The starting design is an antibody Fv against BolA, a DNA-binding transcriptional regulator from Gammaproteobacteria.

Target: MVIQQSITEKLQAALSPQYLDVVNESHMHSVPANSETHFKLVIVTDAFNAKRKVARQQHVYQLLAEELAGPVHALAMHTYTPDEWQDRAAPAPDSPNCLGGSKKDQG

Starting design: VH: QVQLVQSGAEVKKPGASVKVSCKAFGYTSDPAVVHWVRQAPGQGLEWVGWINMILGLTNYAQKFQGRVTMTRDTSISTAYMELSRLRSDDTAVYYCARKEKFEHDFRLRLYWGQGTMVTVSS VL: DIQMTQSPSSVSASVGDRVTIACRASQSIGNHLNWYQQRPGKAPQLLIYAASVLQSGVPSRFSGSGSGTDFTLTINSLQPEDFATYYCQQDSTSRLTFGGGTKLEIK

Backbone model:
């Protein structure tokens, strides 16, 4: 929780995210309870406007340089602008094809 | 796999400087943090500092502050450690250890160089 | 900085023996404790991370335990290739620190 809170505070301060989820994903059977080595980030922020995904990831790595040099052993991240996040949450069609993530009306 | 090759052994006089290189071969990706760790003959491991390869940000052990400079050249995937005003007690094997993304895995793995012997003698 | 105290400094043992090595941190480091094996003239090699998780390719005769400040490396049924020096190392912060080492020698 110390590492999770540090990550959360740094991302909040630097990115002012509209949504932030910092998940401790120590899913390995052999990883002890309360381990803080594996994290997944979901970050929704206007600070990502005009940035491609690689640039967003590099910025996050910069913000977390201390954690990556020490305690963090695995880091997955999912980065969105608010518009991208809203589009991801758009209502599914009534048809059965919504299960397959249909691309019928999107480019 | 990432492999690290360090520059060759060095013999220096007290008061001189030494610059050790650590070149990565194979897959190199973000994040790329390089730690430097030394080991005096018959002694344990001692952390010197780290450099972030992307931005050049550094953090040095207090003992080396003011004498160590870490730099990098990302175009050739190489980190450098320079230690100045050498003393006989700086005689050690200097290791680089690179924290690197392993293939498609989100896991960060630490890869060690072979070590560089630096001997400081009058 | 976090001091790591390792004991014993050396152990004399025979093939087939069980050996334990202790490591204590000057403050809680959670599960951010790594164990390394170093053979003469070689760089350290990671055995265990997150206190108890075996690195890929490490034989199951190695095990790690502990959390907080007190940690143990156990080697069951020693093999000839296990005679080396062992180090604990904390990475709860980016400022890494190592134990003093334990030299495991053949009796």
């Amino acid at each position: 929780m110390v590492i999770q809170q540090s990550i959360t505070e740094k991302l909040q301060a630097a990115l002012s995210p509209q949504y932030l989820d910092v998940v401790n994903e120590s899913h390995m059977h052999s990883v002890p309870a309360n381990s803080e080595t594996h994290f997944k980030l979901v970050i929704v922020t206007d600070a990502f406007n005009a940035k491609r995904k690689v640039a967003r990831q590099q910025h996050v790595y910069q913000l977390l340089a201390e954690e990556l040099a020490g305690p963090v052993h695995a880091l997955a991240m999912h980065t969105y602008t608010p518009d991208e996040w809203q589009d991801r949450a758009a209502p599914a069609p009534d048809s059965p094809n919504c299960l397959g993530g249909s691309k019928k009306d999107q480019g | 796999q990432v492999q690290l090759v360090q520059s060759g052994a060095e013999v220096k006089k007290p008061g001189a400087s030494v610059k050790v290189s650590c070149k990565a071969f194979g897959y190199t990706s973000d994040p790329a943090v390089v730690h430097w760790v030394r080991q005096a003959p018959g002694q344990g491991l001692e952390w010197v500092g780290w450099i972030n390869m992307i931005l050049g940000l550094t953090n040095y052990a207090q003992k080396f502050q003011g004498r160590v400079t870490m730099t990098r050249d990302t175009s050739i995937s190489t980190a450098y450690m320079e230690l100045s005003r050498l003393r006989s007690d700086d005689t050690a094997v200097y290791y680089c250890a690179r924290k690197e993304k392993f293939e498609h895995d989100f896991r960060l793995r630490l890869y060690w160089g072979q070590g560089t012997m630096v001997t400081v003698s009058s | 900085d976090i001091q790591m105290t390792q004991s014993p400094s050396s152990v004399s043992a025979s093939v087939g023996d069980r050996v334990t090595i202790a490591c204590r941190a000057s403050q809680s480091i959670g599960n951010h404790l790594n164990w390394y094996q170093q053979r003469p003239g070689k760089a350290p090699q990671l055995l265990i991370y997150a206190a108890s998780v075996l690195q890929s390719g490490v034989p199951s005769r190695f095990s790690g335990s502990g959390s907080g400040t007190d940690f143990t490396l156990t080697i069951n049924s020693l093999q000839p290739e296990d005679f080396a020096t062992y180090y604990c190392q904390q990475d709860s912060t980016s400022r890494l620190t190592f134990g003093g080492g334990t030299k495991l020698e053949i009796k």

Every structure and outcome here is a computed prediction, with nothing measured. Numbering runs sequentially along each chain. Binder residues are labelled heavy or light, and all others are the target's.

The binder sits over a helix end and the following loop. Heavy V33, H35 and W50 and light S94 surround target A69, while heavy K99 hydrogen-bonds to the backbone of L68, G70 and V72. The light chain also reaches the loop around P32. This design is our first lead, and each candidate is built on the current lead and compared with it.

## Heavy 33

Problem: Heavy V33, in CDR-H1, rests against A69. What does heavy V33→L do?

Solution: The candidate ranks lower. No reliable pose emerges, so we can only suspect that leucine is too long for the space beside A69.

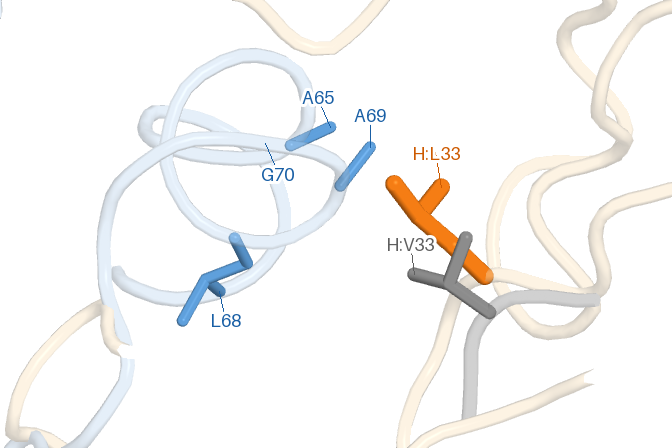
Heavy V33→L laid onto the lead's pose, with the old side chain gray, the new one orange, and target A65, L68, A69 and G70 blue. Each close-up shows one of several predicted models, with close polar atoms joined by dashes; some don't hold up in repeat predictions, and the text doesn't count them.

## Light 32

Problem: Light H32, in CDR-L1, lies against P71. How does light H32→I fare?

Solution: It ranks lower, and its placement is uncertain. A flat ring may suit the proline better than a branched chain does.

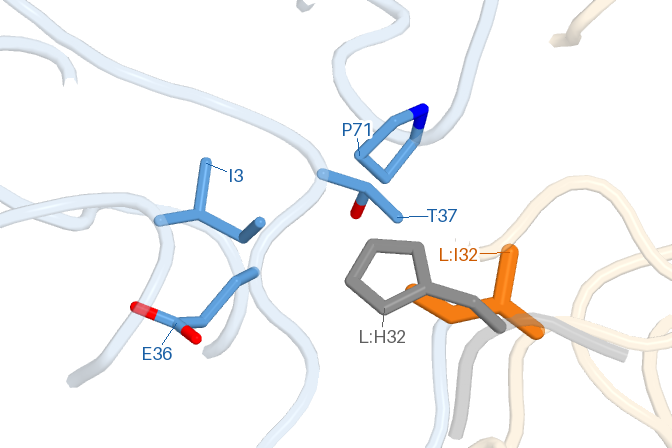
Light H32→I near target E36, T37 and P71.

## Heavy 30 and light 94

Problem: Heavy D30, in CDR-H1, has no consistent contact. Light S94, in CDR-L3, hydrogen-bonds to E66 and touches A69. What follows from heavy D30→N with light S94→Y?

Solution: The pair ranks lower, without a dependable pose. Tyrosine may crowd the helix end, though either mutation could be responsible.

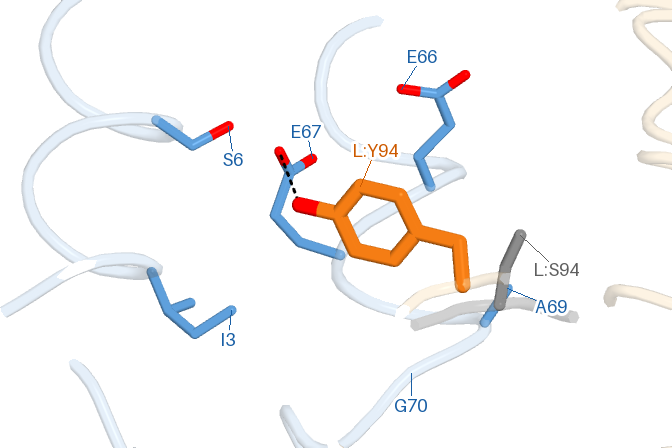
Light S94→Y near target E66, E67 and A69.

## Heavy 52 and light 94

Problem: Heavy N52, in CDR-H2, grazes A65, and light S94 meets E66 and A69. What if we combine heavy N52→W and light S94→W?

Solution: The ranking is lower and the complex poorly defined. Two large rings may overfill the site, but we cannot separate their effects.

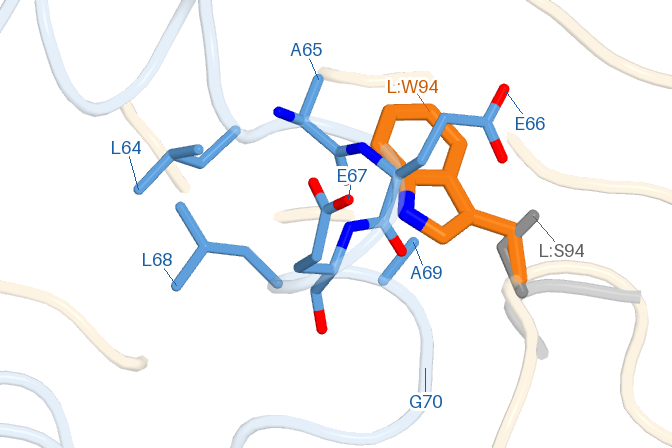
Light S94→W laid onto the lead's pose, near target E66, E67 and A69.

## Heavy 33 and light 93

Problem: Heavy V33 contacts A69, while light T93, in CDR-L3, skims G70 and P71. Where do heavy V33→Y and light T93→Y leave us?

Solution: Lower than the current lead, with no trustworthy pose. Crowding at heavy 33 would fit both leucine and tyrosine, although the light mutation may contribute.

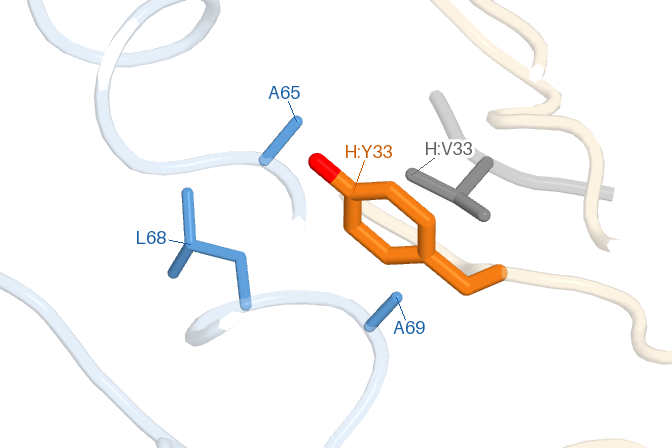
Heavy V33→Y near target A65, L68 and A69.

## Heavy 50

Problem: Heavy W50, in CDR-H2, covers A65, E66 and A69. What happens with heavy W50→Y?

Solution: This candidate ranks lower and cannot be placed with confidence. Tyrosine's smaller ring probably covers less of the helix.

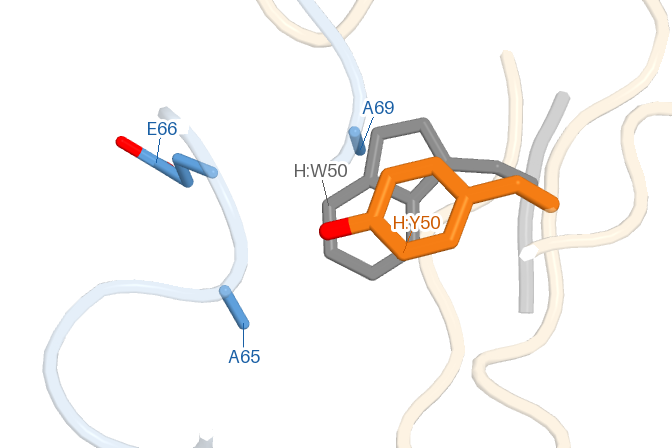
Heavy W50→Y near target A65, E66 and A69.

## Heavy 35 and light 91

Problem: Heavy H35, in CDR-H1, touches A69 and hydrogen-bonds to its backbone. Light D91, in CDR-L3, brushes G70, P71 and H73. How do heavy H35→L and light D91→M compare?

Solution: They rank about level, so the lead stays. Heavy L35 loses A69, while light M91 meets G70 and heavy I54 gains Y61. New packing may offset the lost hydrogen bond.

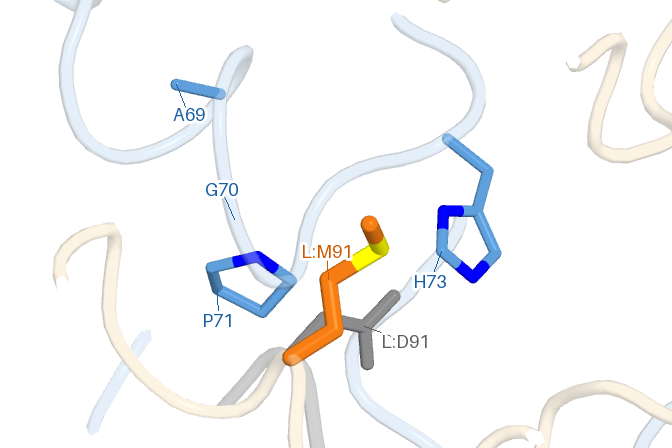
Light D91→M near target G70, P71 and H73.

## Heavy 101

Problem: Heavy K101, in CDR-H3, makes only glancing contact with Y61. What would you expect from heavy K101→I?

Solution: It ranks far higher and becomes the current lead. Isoleucine settles against L68 and H73. A branched hydrophobic side chain likely suits this patch better than a flexible, charged lysine, which is costly to bury.

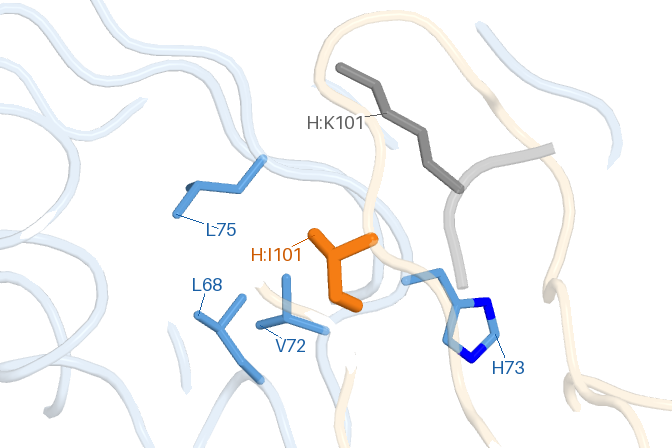
Heavy K101→I, with the old binder laid onto the new pose, near target L68, V72, H73 and L75.

## Light 94

Problem: Light S94 hydrogen-bonds to E66 and sits against both E66 and A69. What does light S94→R bring?

Solution: A far lower ranking, so serine stays. Arginine forms a salt bridge with E66, and light D91 gains a hydrogen bond to H73, but light 94 no longer packs against A69. Together with the tyrosine and tryptophan candidates, this suggests that small size matters more here than complementary charge.

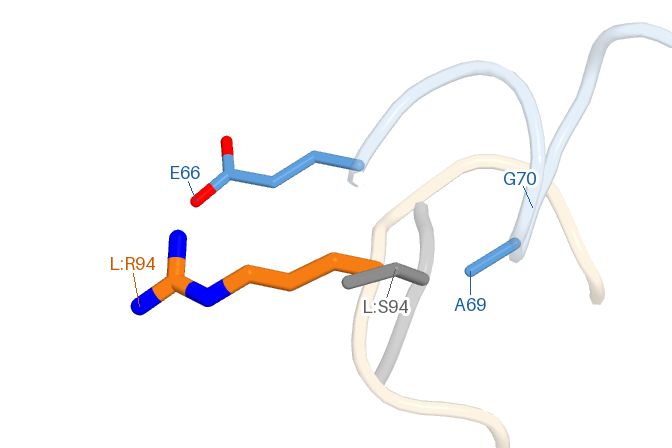
Light S94→R near target E66, A69 and G70.

## Heavy 31 and light 92

Problem: Heavy P31, in CDR-H1, leans on Y61. Light S92, in CDR-L3, scarcely reaches I3 and P71. How do heavy P31→L and light S92→F perform together?

Solution: The pair ranks higher, and both are carried forward. Heavy L31 keeps Y61, light F92 lies against V2 and I3, and light N31 adds packing with S35. Covering the hydrophobic start of the target plausibly helps, but neither mutation is tested alone.

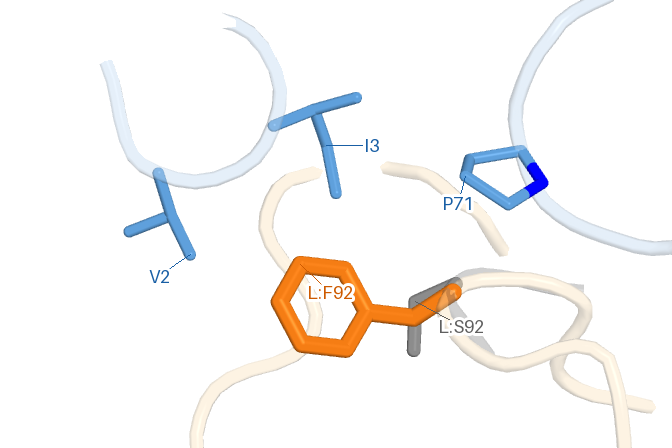
Light S92→F near target V2, I3 and P71.

## Heavy 110

Problem: Heavy L110, in CDR-H3, has no persistent target contact. Does heavy L110→V matter?

Solution: The ranking hardly moves, and we keep leucine. Valine also stays off the target, which may explain the tie. Elsewhere, heavy L31 gains L68, heavy N59 and light S94 gain hydrogen bonds to E66, and light Y49 loses H73.

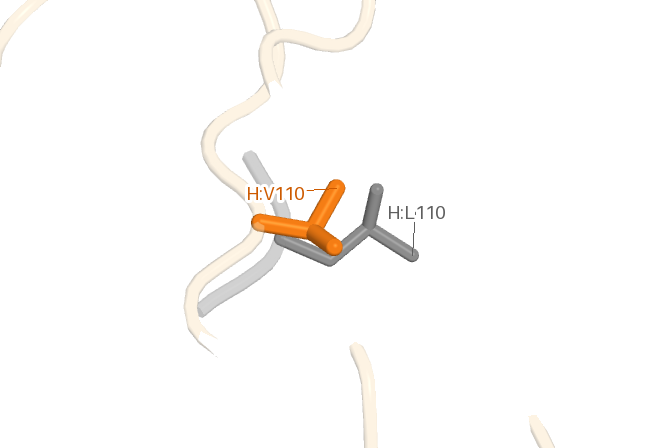
Heavy L110→V, with no target residue close enough to draw.

## Heavy 107

Problem: Heavy R107, in CDR-H3, grazes H38 and H73. What about heavy R107→K?

Solution: It ranks alongside the current lead and is not kept. Lysine preserves the charge and the marginal contacts, so the two seem interchangeable. Heavy I101 gains H73, and hydrogen bonds appear from heavy N59 to E66 and light H32 to the E36 backbone, without evident benefit.

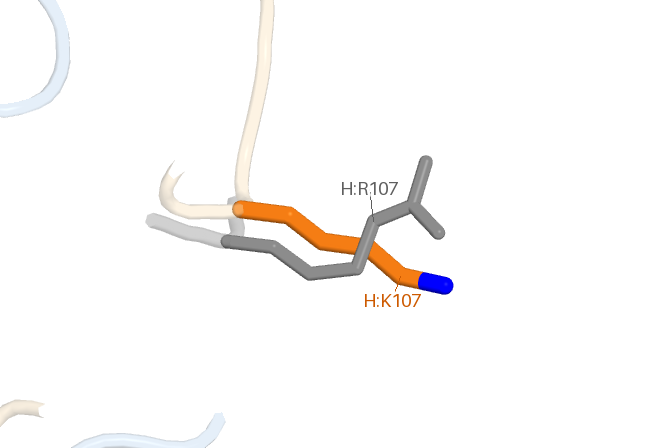
Heavy R107→K, with no target residue within drawing range.

## Heavy 102

Problem: Heavy F102, in CDR-H3, lightly touches H73, A74 and L75. Where does heavy F102→P rank?

Solution: Higher, making it the current lead. Proline forms a backbone-to-backbone hydrogen bond with L75 in a target strand, while heavy L31 gains L68 and heavy I54 gains Y61. Lacking an amide hydrogen, proline must accept that bond through its carbonyl. Its ring may hold the loop in a suitable shape.

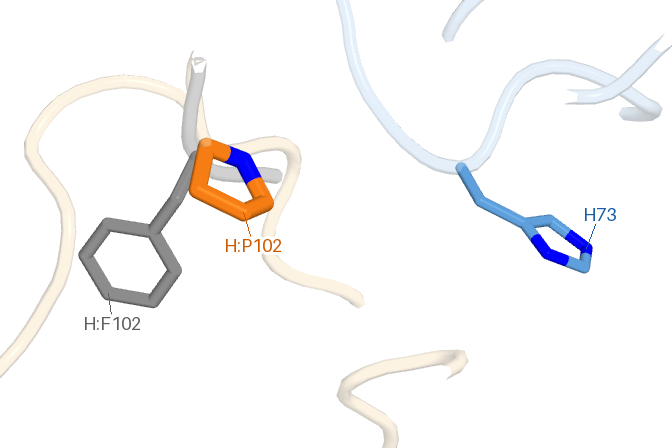
Heavy F102→P near target H73.

## Light 53, methionine

Problem: Light V53, in CDR-L2, contacts target V31. What comes of light V53→M?

Solution: The ranking is essentially unchanged, and valine stays. Methionine spreads across S30, V31 and P32, while light Y49 loses H73. The gain and loss may cancel.

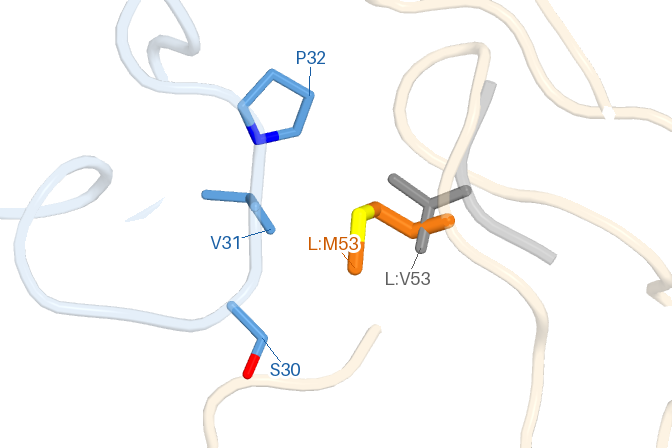
Light V53→M near target S30, V31 and P32.

## Light 53, phenylalanine

Problem: Starting from the same contact with target V31, how does light V53→F fare?

Solution: It roughly ties, leaving the lead in place. Phenylalanine meets S30 instead, heavy K99 packs against H73, and light D91 hydrogen-bonds to H73 as light Y49 loses it. This position appears to tolerate hydrophobic side chains of several sizes.

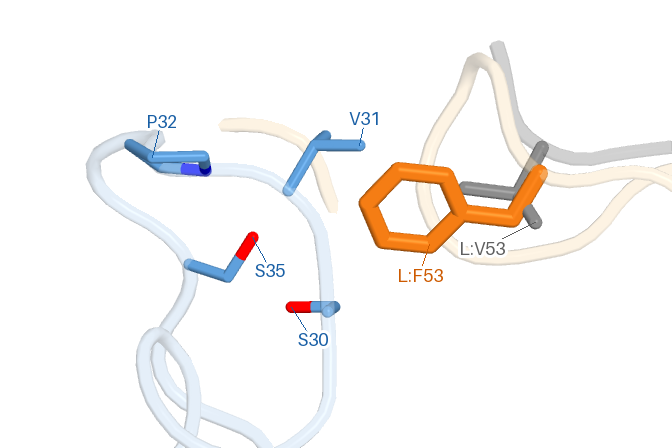
Light V53→F near target S30, V31, P32 and S35.

## Heavy 105

Problem: Heavy D105, in CDR-H3, hydrogen-bonds through its backbone to H38. What is the effect of heavy D105→I?

Solution: It ranks about the same and is set aside. Isoleucine only brushes H38 and A74, and heavy K99 gains H73. The backbone of heavy F106 now bonds to H38, perhaps replacing the lost link.

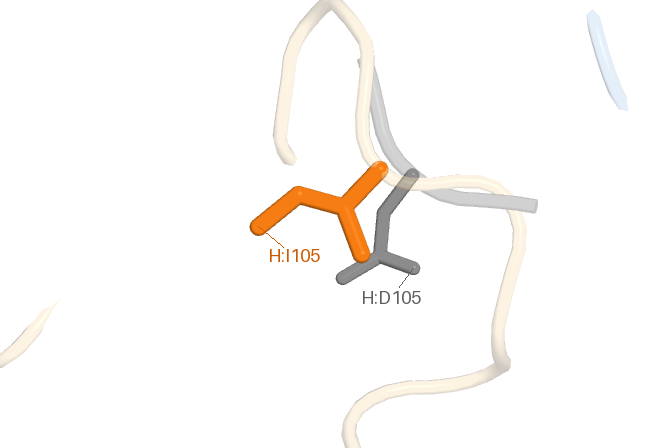
Heavy D105→I, with no target residue near enough to show.

## Light 31

Problem: Light N31, in CDR-L1, hydrogen-bonds to S35. What happens with light N31→Y?

Solution: The ranking holds steady, and so does the lead. Tyrosine lies along P32, N34 and S35, and light H32 gains hydrogen bonds to the backbone of S35 and E36. The contacts do not explain why these additions bring no advantage.

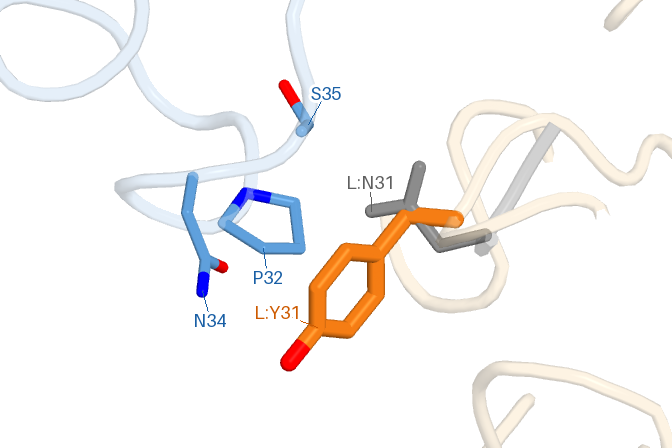
Light N31→Y near target P32, N34 and S35.

## What BolA wants from a binder

The best design carries heavy P31→L, K101→I and F102→P with light S92→F. It ranks far higher than the start, and its interface is confidently predicted.

Final design: VH: QVQLVQSGAEVKKPGASVKVSCKAFGYTSDLAVVHWVRQAPGQGLEWVGWINMILGLTNYAQKFQGRVTMTRDTSISTAYMELSRLRSDDTAVYYCARKEIPEHDFRLRLYWGQGTMVTVSS VL: DIQMTQSPSSVSASVGDRVTIACRASQSIGNHLNWYQQRPGKAPQLLIYAASVLQSGVPSRFSGSGSGTDFTLTINSLQPEDFATYYCQQDFTSRLTFGGGTKLEIK

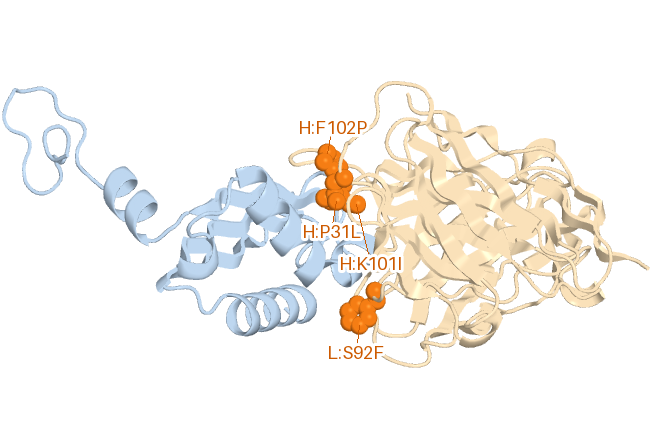
The whole final complex, with the target pale blue, the binder pale orange, and side chains that differ from the start as orange spheres.

The predictions favor a close fit around target A69: compact valine at heavy 33, broad tryptophan at heavy 50 and small serine at light 94. Beside these, heavy K99 hydrogen-bonds to the target backbone and the ring of light H32 meets P71.

They also favor hydrophobic isoleucine at heavy 101 against L68, and proline at heavy 102 pairing with the L75 backbone. Heavy L31 on Y61 and light F92 on V2 and I3 are supported as a hydrophobic pair.

The rankings argue against enlarging heavy 33 or light 94, even for a salt bridge, and against shrinking heavy W50, putting isoleucine at light 32 or leaving lysine at heavy 101. Extra contact with the target loop from S30 to S35 brings no clear gain in predicted binding.